The target is the exodeoxyribonuclease VII small subunit from Odoribacteraceae.

Target sequence: MEDKLTYKSAMEEIESLVKLLEENKLDVDELSEKVKRMAVLVEFCKSKLHRTEEDVNNVLKSITE

Starting minibinder sequence: PPLPDLTGKSLTEMEDALQEWLAKFQAEHDRKFERALGALARVIEAISKLKAARKAGAGAGEIQRAESNFNNAVRNAMREIRAM

The predicted pose of the binder on its target:
């Protein structure tokens, strides 16, 4: 039952959170919670792409060695 | 950035194309993520300042300025997130 966080699912959740912010019905504490969640998801996406960069660099090194 | 066309390239040419693509990919996504994270950090800061002003019993003018800064920070964060 646990959702596994992936780059795609994180981006989908970010978009959903943006739509919640646009509705402008959240109080300050709820908004703070959602903004903190968005920061976690953005950092996850950045981390995920960085891992992909490392994998590509390793392949490139194997070709040129 | 779109993936490079590697058709007909030598091994050296493919390596150069992939390295150039990777550099552009990194620069584009790093910049977008850093702008979004910075914008979200500013929203958190604005929330903290608004809460502190309310707790301290600040005057209506100070509260209104803190609320305006908060609203501006939220709009900016939504813009940066959508640009990702």
């Amino acid at each position: 039952m646990e959702d596994k966080l992936t780059y795609k699912s994180a981006m989908e959740e970010i978009e959903s959170l943006v739509k919640l912010l646009e509705e402008n019905k959240l109080d300050v504490d709820e908004l703070s919670e959602k903004v903190k969640r968005m920061a976690v998801l953005v950092e996850f996406c950045k981390s995920k792409l960085h891992r992909t960069e490392e994998d590509v660099n390793n392949v490139l090194k194997s070709i040129t060695e | 950035p779109p993936l490079p066309d590697l058709t007909g390239k030598s091994l050296t040419e493919m390596e150069d194309a992939l390295q150039e693509w990777l550099a552009k990919f990194q620069a584009e996504h790093d910049r977008k993520f850093e702008r979004a994270l910075g914008a979200l950090a500013r929203v958190i800061e604005a929330i903290s300042k608004l809460k502190a002003a309310r707790k301290a019993g600040a005057g209506a003018g100070e509260i209104q300025r803190a609320e305006s800064n908060f609203n501006n920070a939220v709009r900016n964060a939504m813009r940066e997130i959508r640009a990702m």

Every structure and every effect on binding described here was predicted by computer rather than measured.

## Variant 1: K51->R + R82->E

Binder K51, in helix 1, lay against target V28 and formed a salt bridge with D29, while binder R82, in helix 2, paired with target E22. The K51->R + R82->E variant was predicted to bind worse than the starting design and was dropped. It could not be placed reliably on the target, leaving its contacts unknown. Glutamate facing E22 may have been repelled, but neither mutation was tried alone.

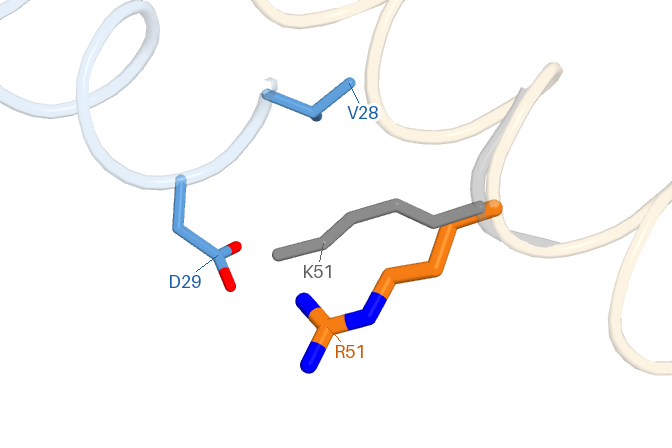
K51->R laid onto the starting pose, with the old side chain gray, the new one orange, and target V28 and D29 blue. Dashes in these pictures mark polar contacts in a single prediction; the text counts only contacts that most of the models share.

## Variant 2: L37->E

Binder L37, in helix 1, rested on target A39 and V42. Against the starting design, L37->E came out equivalent in predicted binding and was not kept. The glutamate still touched V42 and formed a salt bridge with target K46, but it sat near negatively charged E43, and binder E34 lost its own bridge to K46. The gains and losses probably cancelled.

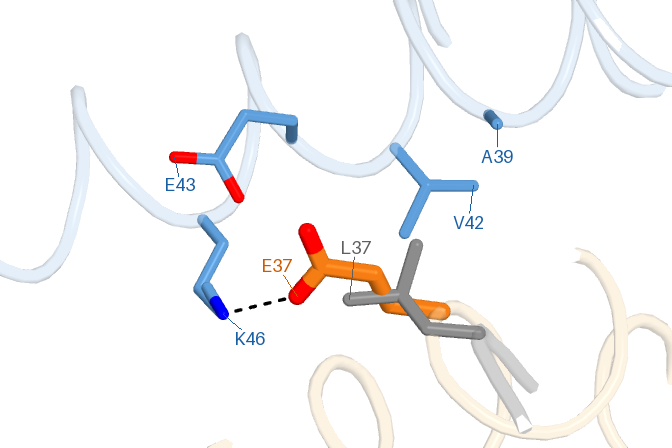
L37->E with target A39, V42, E43 and K46.

## Variant 3: M78->I

In helix 2, binder M78 touched only target E22. With M78->I introduced, predicted binding improved, and this became the best design so far. Isoleucine reached target V18 and L21 as well as E22, suggesting that a compact, branched side chain fitted this hydrophobic patch better than flexible methionine.

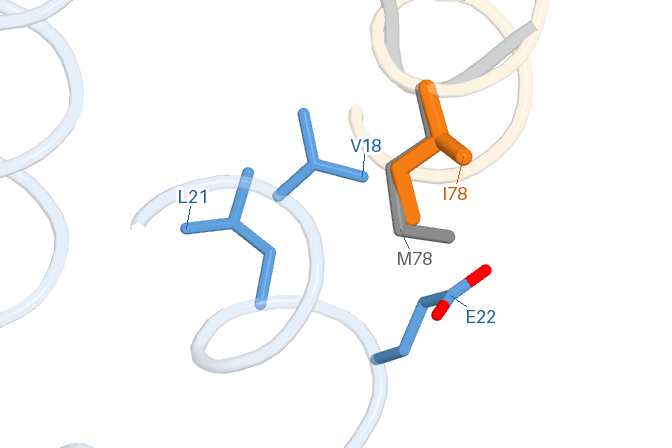
M78->I with target V18, L21 and E22.

## Variant 4: I78->Y

I78->Y put an aromatic ring where the binder's isoleucine met target V18, L21 and E22. Modelled engagement of the target fell sharply, so I78 stayed. Tyrosine retained only the E22 contact. It was probably too bulky to settle against the two hydrophobic residues: a larger side chain does not guarantee more contact.

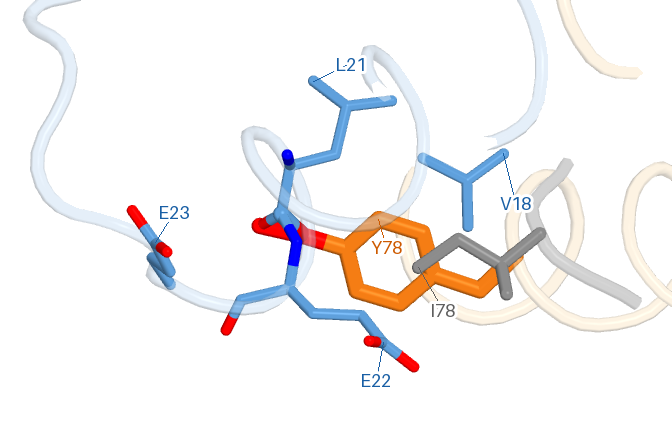
I78->Y with target V18, L21, E22 and E23.

## Variant 5: L18->I

Binder L18, early in helix 1, leaned on target L60. Compared with the best design so far, L18->I was predicted to preserve affinity and was not adopted. Isoleucine also touched L60, so moving the side chain's branch point apparently mattered little.

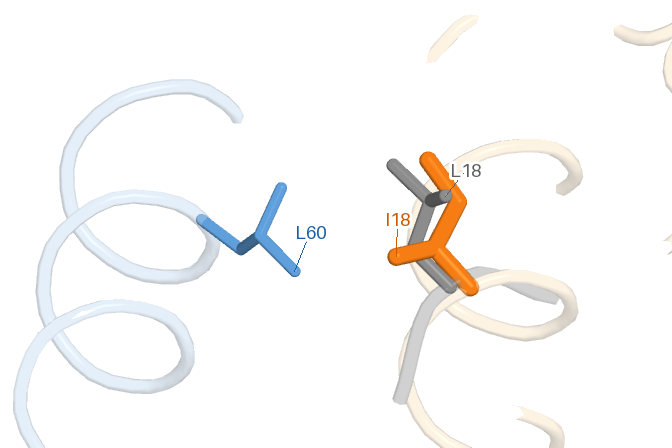
L18->I with target L60.

## Variant 6: E15->W + I44->F

Along helix 1, binder E15 touched and hydrogen-bonded to target T64, while binder I44 sat against target S32, V35 and K36. The E15->W + I44->F variant was predicted to bind worse than the best design so far and was discarded. Tryptophan spread over target L60, K61 and T64 without the hydrogen bond, and phenylalanine held only K36. A poor fit of the ring at position 44 is plausible, though the two effects were not separated.

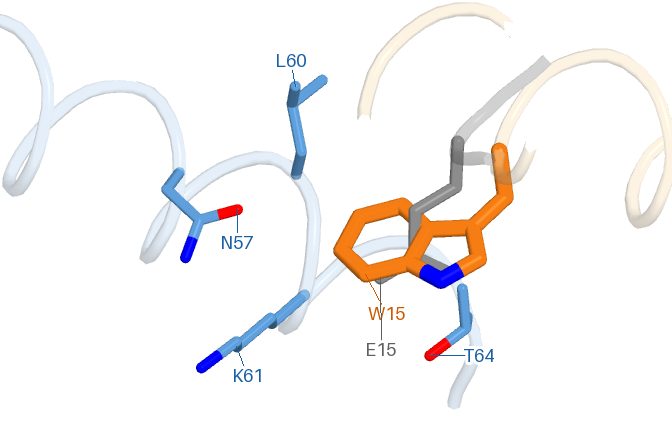
E15->W with target N57, L60, K61 and T64.

## Variant 7: F33->L

Binder F33, midway along helix 1, nestled among target V42, C45, K46 and L49. When F33->L entered the best design so far, computed binding weakened, and F33 was retained. Leucine kept V42 and K46 but lost C45 and L49. Hydrophobicity alone seemed insufficient here without the ring's reach.

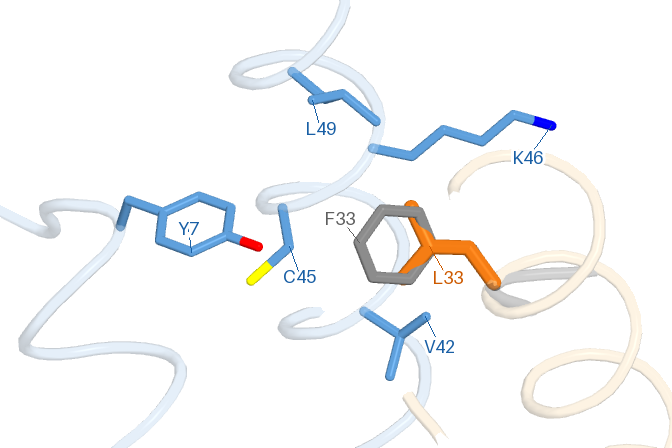
F33->L with target Y7, V42, C45, K46 and L49.

## Variant 8: L18->W

L18->W enlarged the binder residue resting on target L60. Predicted binding was level with the best design so far, which kept its leucine. Tryptophan touched target V56 as well as L60, a reminder that an added contact need not bring a benefit.

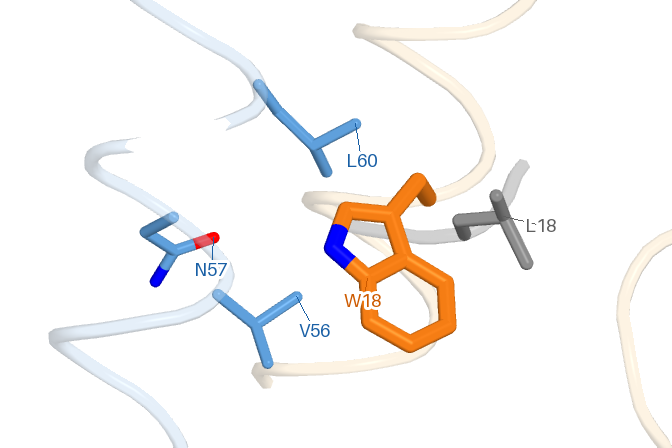
L18->W with target V56, N57 and L60.

## Variant 9: E15->Q + L22->Q

In helix 1, binder E15 hydrogen-bonded to target T64, and binder L22 lay against target E53 and V56. With E15->Q + L22->Q, modelled engagement stayed about that of the best design so far, and neither mutation was kept. Q15 touched T64 without the hydrogen bond, and Q22 held E53 but lost V56. Neither lost interaction appeared essential.

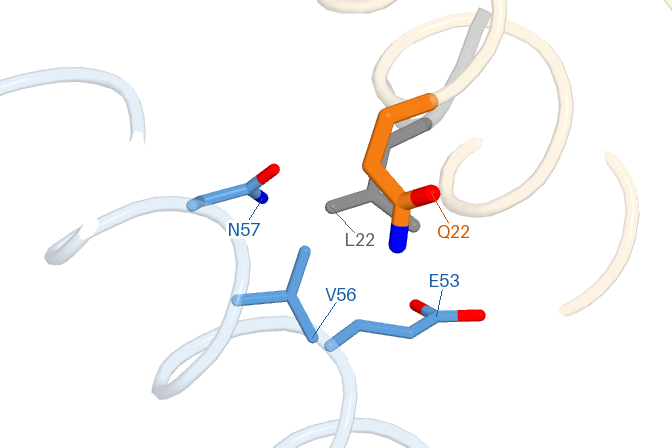
L22->Q with target E53, V56 and N57.

## Variant 10: Q26->M

Binder Q26, in helix 1, touched target H50 and E53 and hydrogen-bonded to both. Compared with the best design so far, Q26->M was predicted to enhance affinity, and it was carried forward alongside M78->I. Methionine gave up the hydrogen bonds but kept both neighbours and added target L49. Covering that leucine probably outweighed the loss, since polar groups must shed water to bond with each other and often gain little overall.

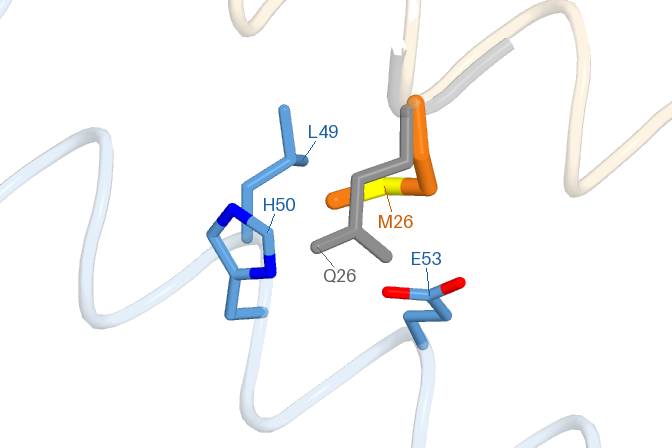
Q26->M with target L49, H50 and E53.

## Variant 11: L37->Y + K51->I

Binder L37 now contacted target A39, V42 and E43, while binder K51 touched target V28 and paired with D29. The L37->Y + K51->I variant was predicted to bind worse than the best design so far and was set aside. Tyrosine kept only A39, and isoleucine kept V28 but could not form the salt bridge. Either loss, or both, could have been responsible.

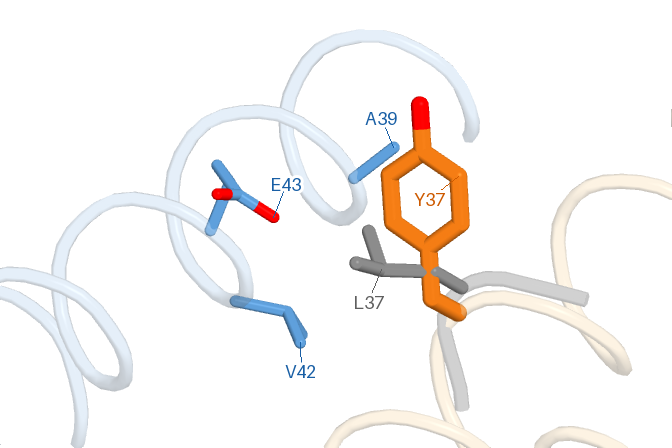
L37->Y with target A39, V42 and E43.

## Variant 12: D5->S + I47->V

Binder D5, in a loop, had no lasting contact with the target, whereas binder I47, in helix 1, met target L31 and S32. Set against the best design so far, D5->S + I47->V gave equivalent computed binding and was not adopted. S5 likewise found no steady partner. V47 shifted to target V28 while binder V74 took up L31, which may have compensated.

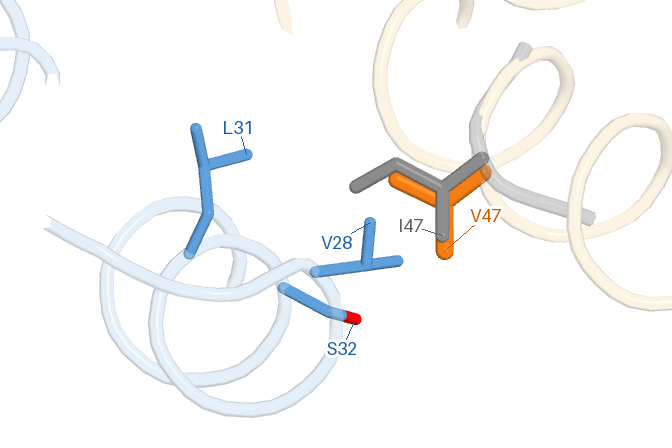
I47->V with target V28, L31 and S32.

## Variant 13: I81->V

Binder I81, in helix 2, rested on target V18. With I81->V introduced, predicted binding stayed about the same, and the best design so far was unchanged. Valine still reached V18, so isoleucine's extra carbon seemed dispensable.

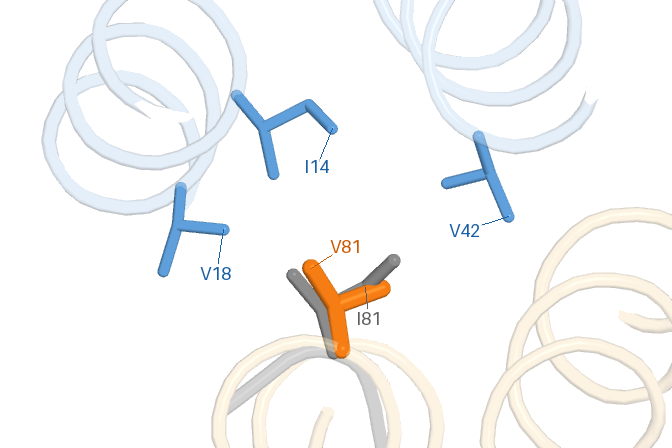
I81->V with target I14, V18 and V42.

## Variant 14: L22->Q + M26->S

Binder L22 contacted target E53 and V56, and binder M26, one helical turn away, covered target L49, H50 and E53. Modelled engagement by the L22->Q + M26->S variant waned relative to the best design so far, and both mutations were dropped. Q22 only grazed target E53, V56 and N57, while S26 offered just a hydrogen bond to E53. The tolerance of L22->Q in variant 9 hints that losing methionine mattered more, although M26->S was never tried alone.

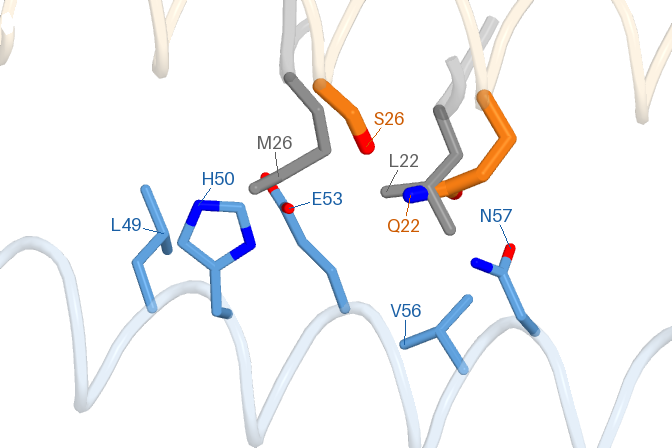
L22->Q + M26->S with target L49, H50, E53, V56 and N57.

## Variant 15: E15->R + I81->V

Binder E15 now lay against target L60 and T64, hydrogen-bonding to the latter, and binder I81 touched target V18. E15->R + I81->V was predicted to enhance affinity over the best design so far, and both mutations were carried forward. Arginine kept L60 and T64 without the hydrogen bond, valine kept V18, binder Q19 gained target L60, and binder M84 lost target I14. Because I81->V alone had been neutral, the gain probably depended on arginine, though the contacts did not clearly explain it.

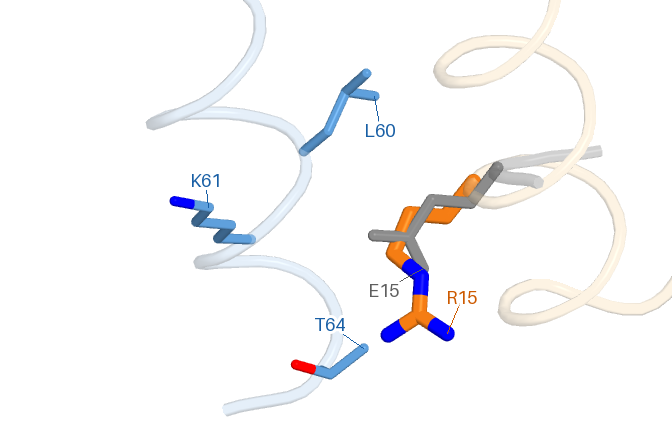
E15->R with target L60, K61 and T64.

## Variant 16: L18->V

L18->V shortened the binder side chain leaning on target L60. The variant was predicted to bind about as well as the best design so far and was not kept. Valine maintained the contact, and binder L11 picked up target T64. As with isoleucine and tryptophan, a hydrophobic group against L60 seemed sufficient.

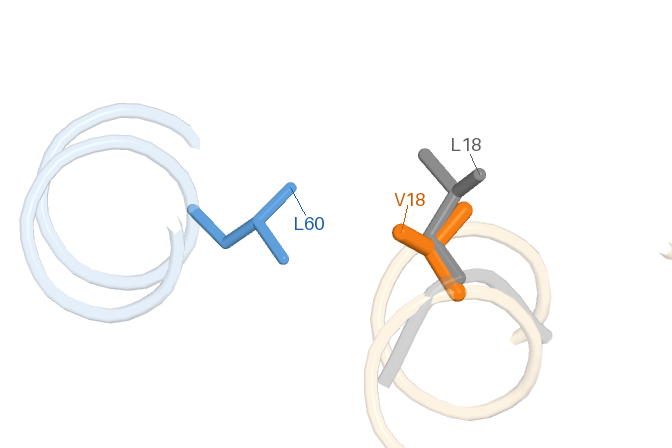
L18->V with target L60.

## Variant 17: V74->Y

Binder V74, in helix 2, only brushed target L31. In predicted binding, V74->Y matched the best design so far and was not adopted. Tyrosine lay against target L21, N24 and L31, hydrogen-bonding to N24 and the backbone of L21. The contacts did not explain why this brought no gain.

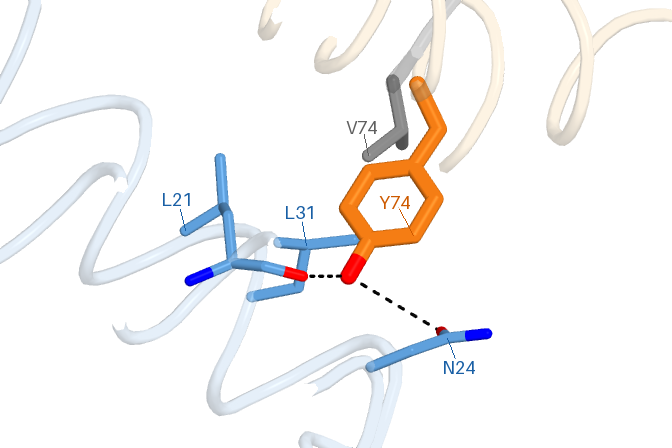
V74->Y with target L21, N24 and L31.

## What this target wants

The best design overall carried E15->R + Q26->M + M78->I + I81->V and was predicted to bind far better than the start, with a confidently modelled interface.

Final sequence: PPLPDLTGKSLTEMRDALQEWLAKFMAEHDRKFERALGALARVIEAISKLKAARKAGAGAGEIQRAESNFNNAVRNAIREVRAM

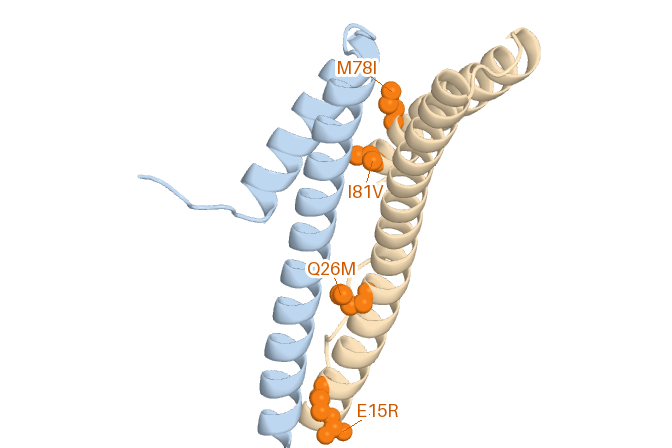
The final complex, with the target pale blue, the binder pale orange, and side chains differing from the start as orange spheres.

The predictions favor well-fitted hydrophobic side chains on both binder helices: methionine at 26 against target L49, H50 and E53, phenylalanine at 33 reaching target C45 and L49, and isoleucine at 78 against target V18 and L21. They also favor arginine at 15, near target L60 and T64, at least alongside valine at 81. Binder position 18 accepted varied hydrophobic residues, and 74 accepted tyrosine, without predicted gain.

The predictions argue against leucine at 33 and, most strongly, tyrosine at 78. With less certainty, because the evidence came from paired mutations, they favor avoiding serine at 26 and aromatic rings at 37 and 44, and keeping the salt bridges from binder K51 to target D29 and from binder R82 to target E15 and E22.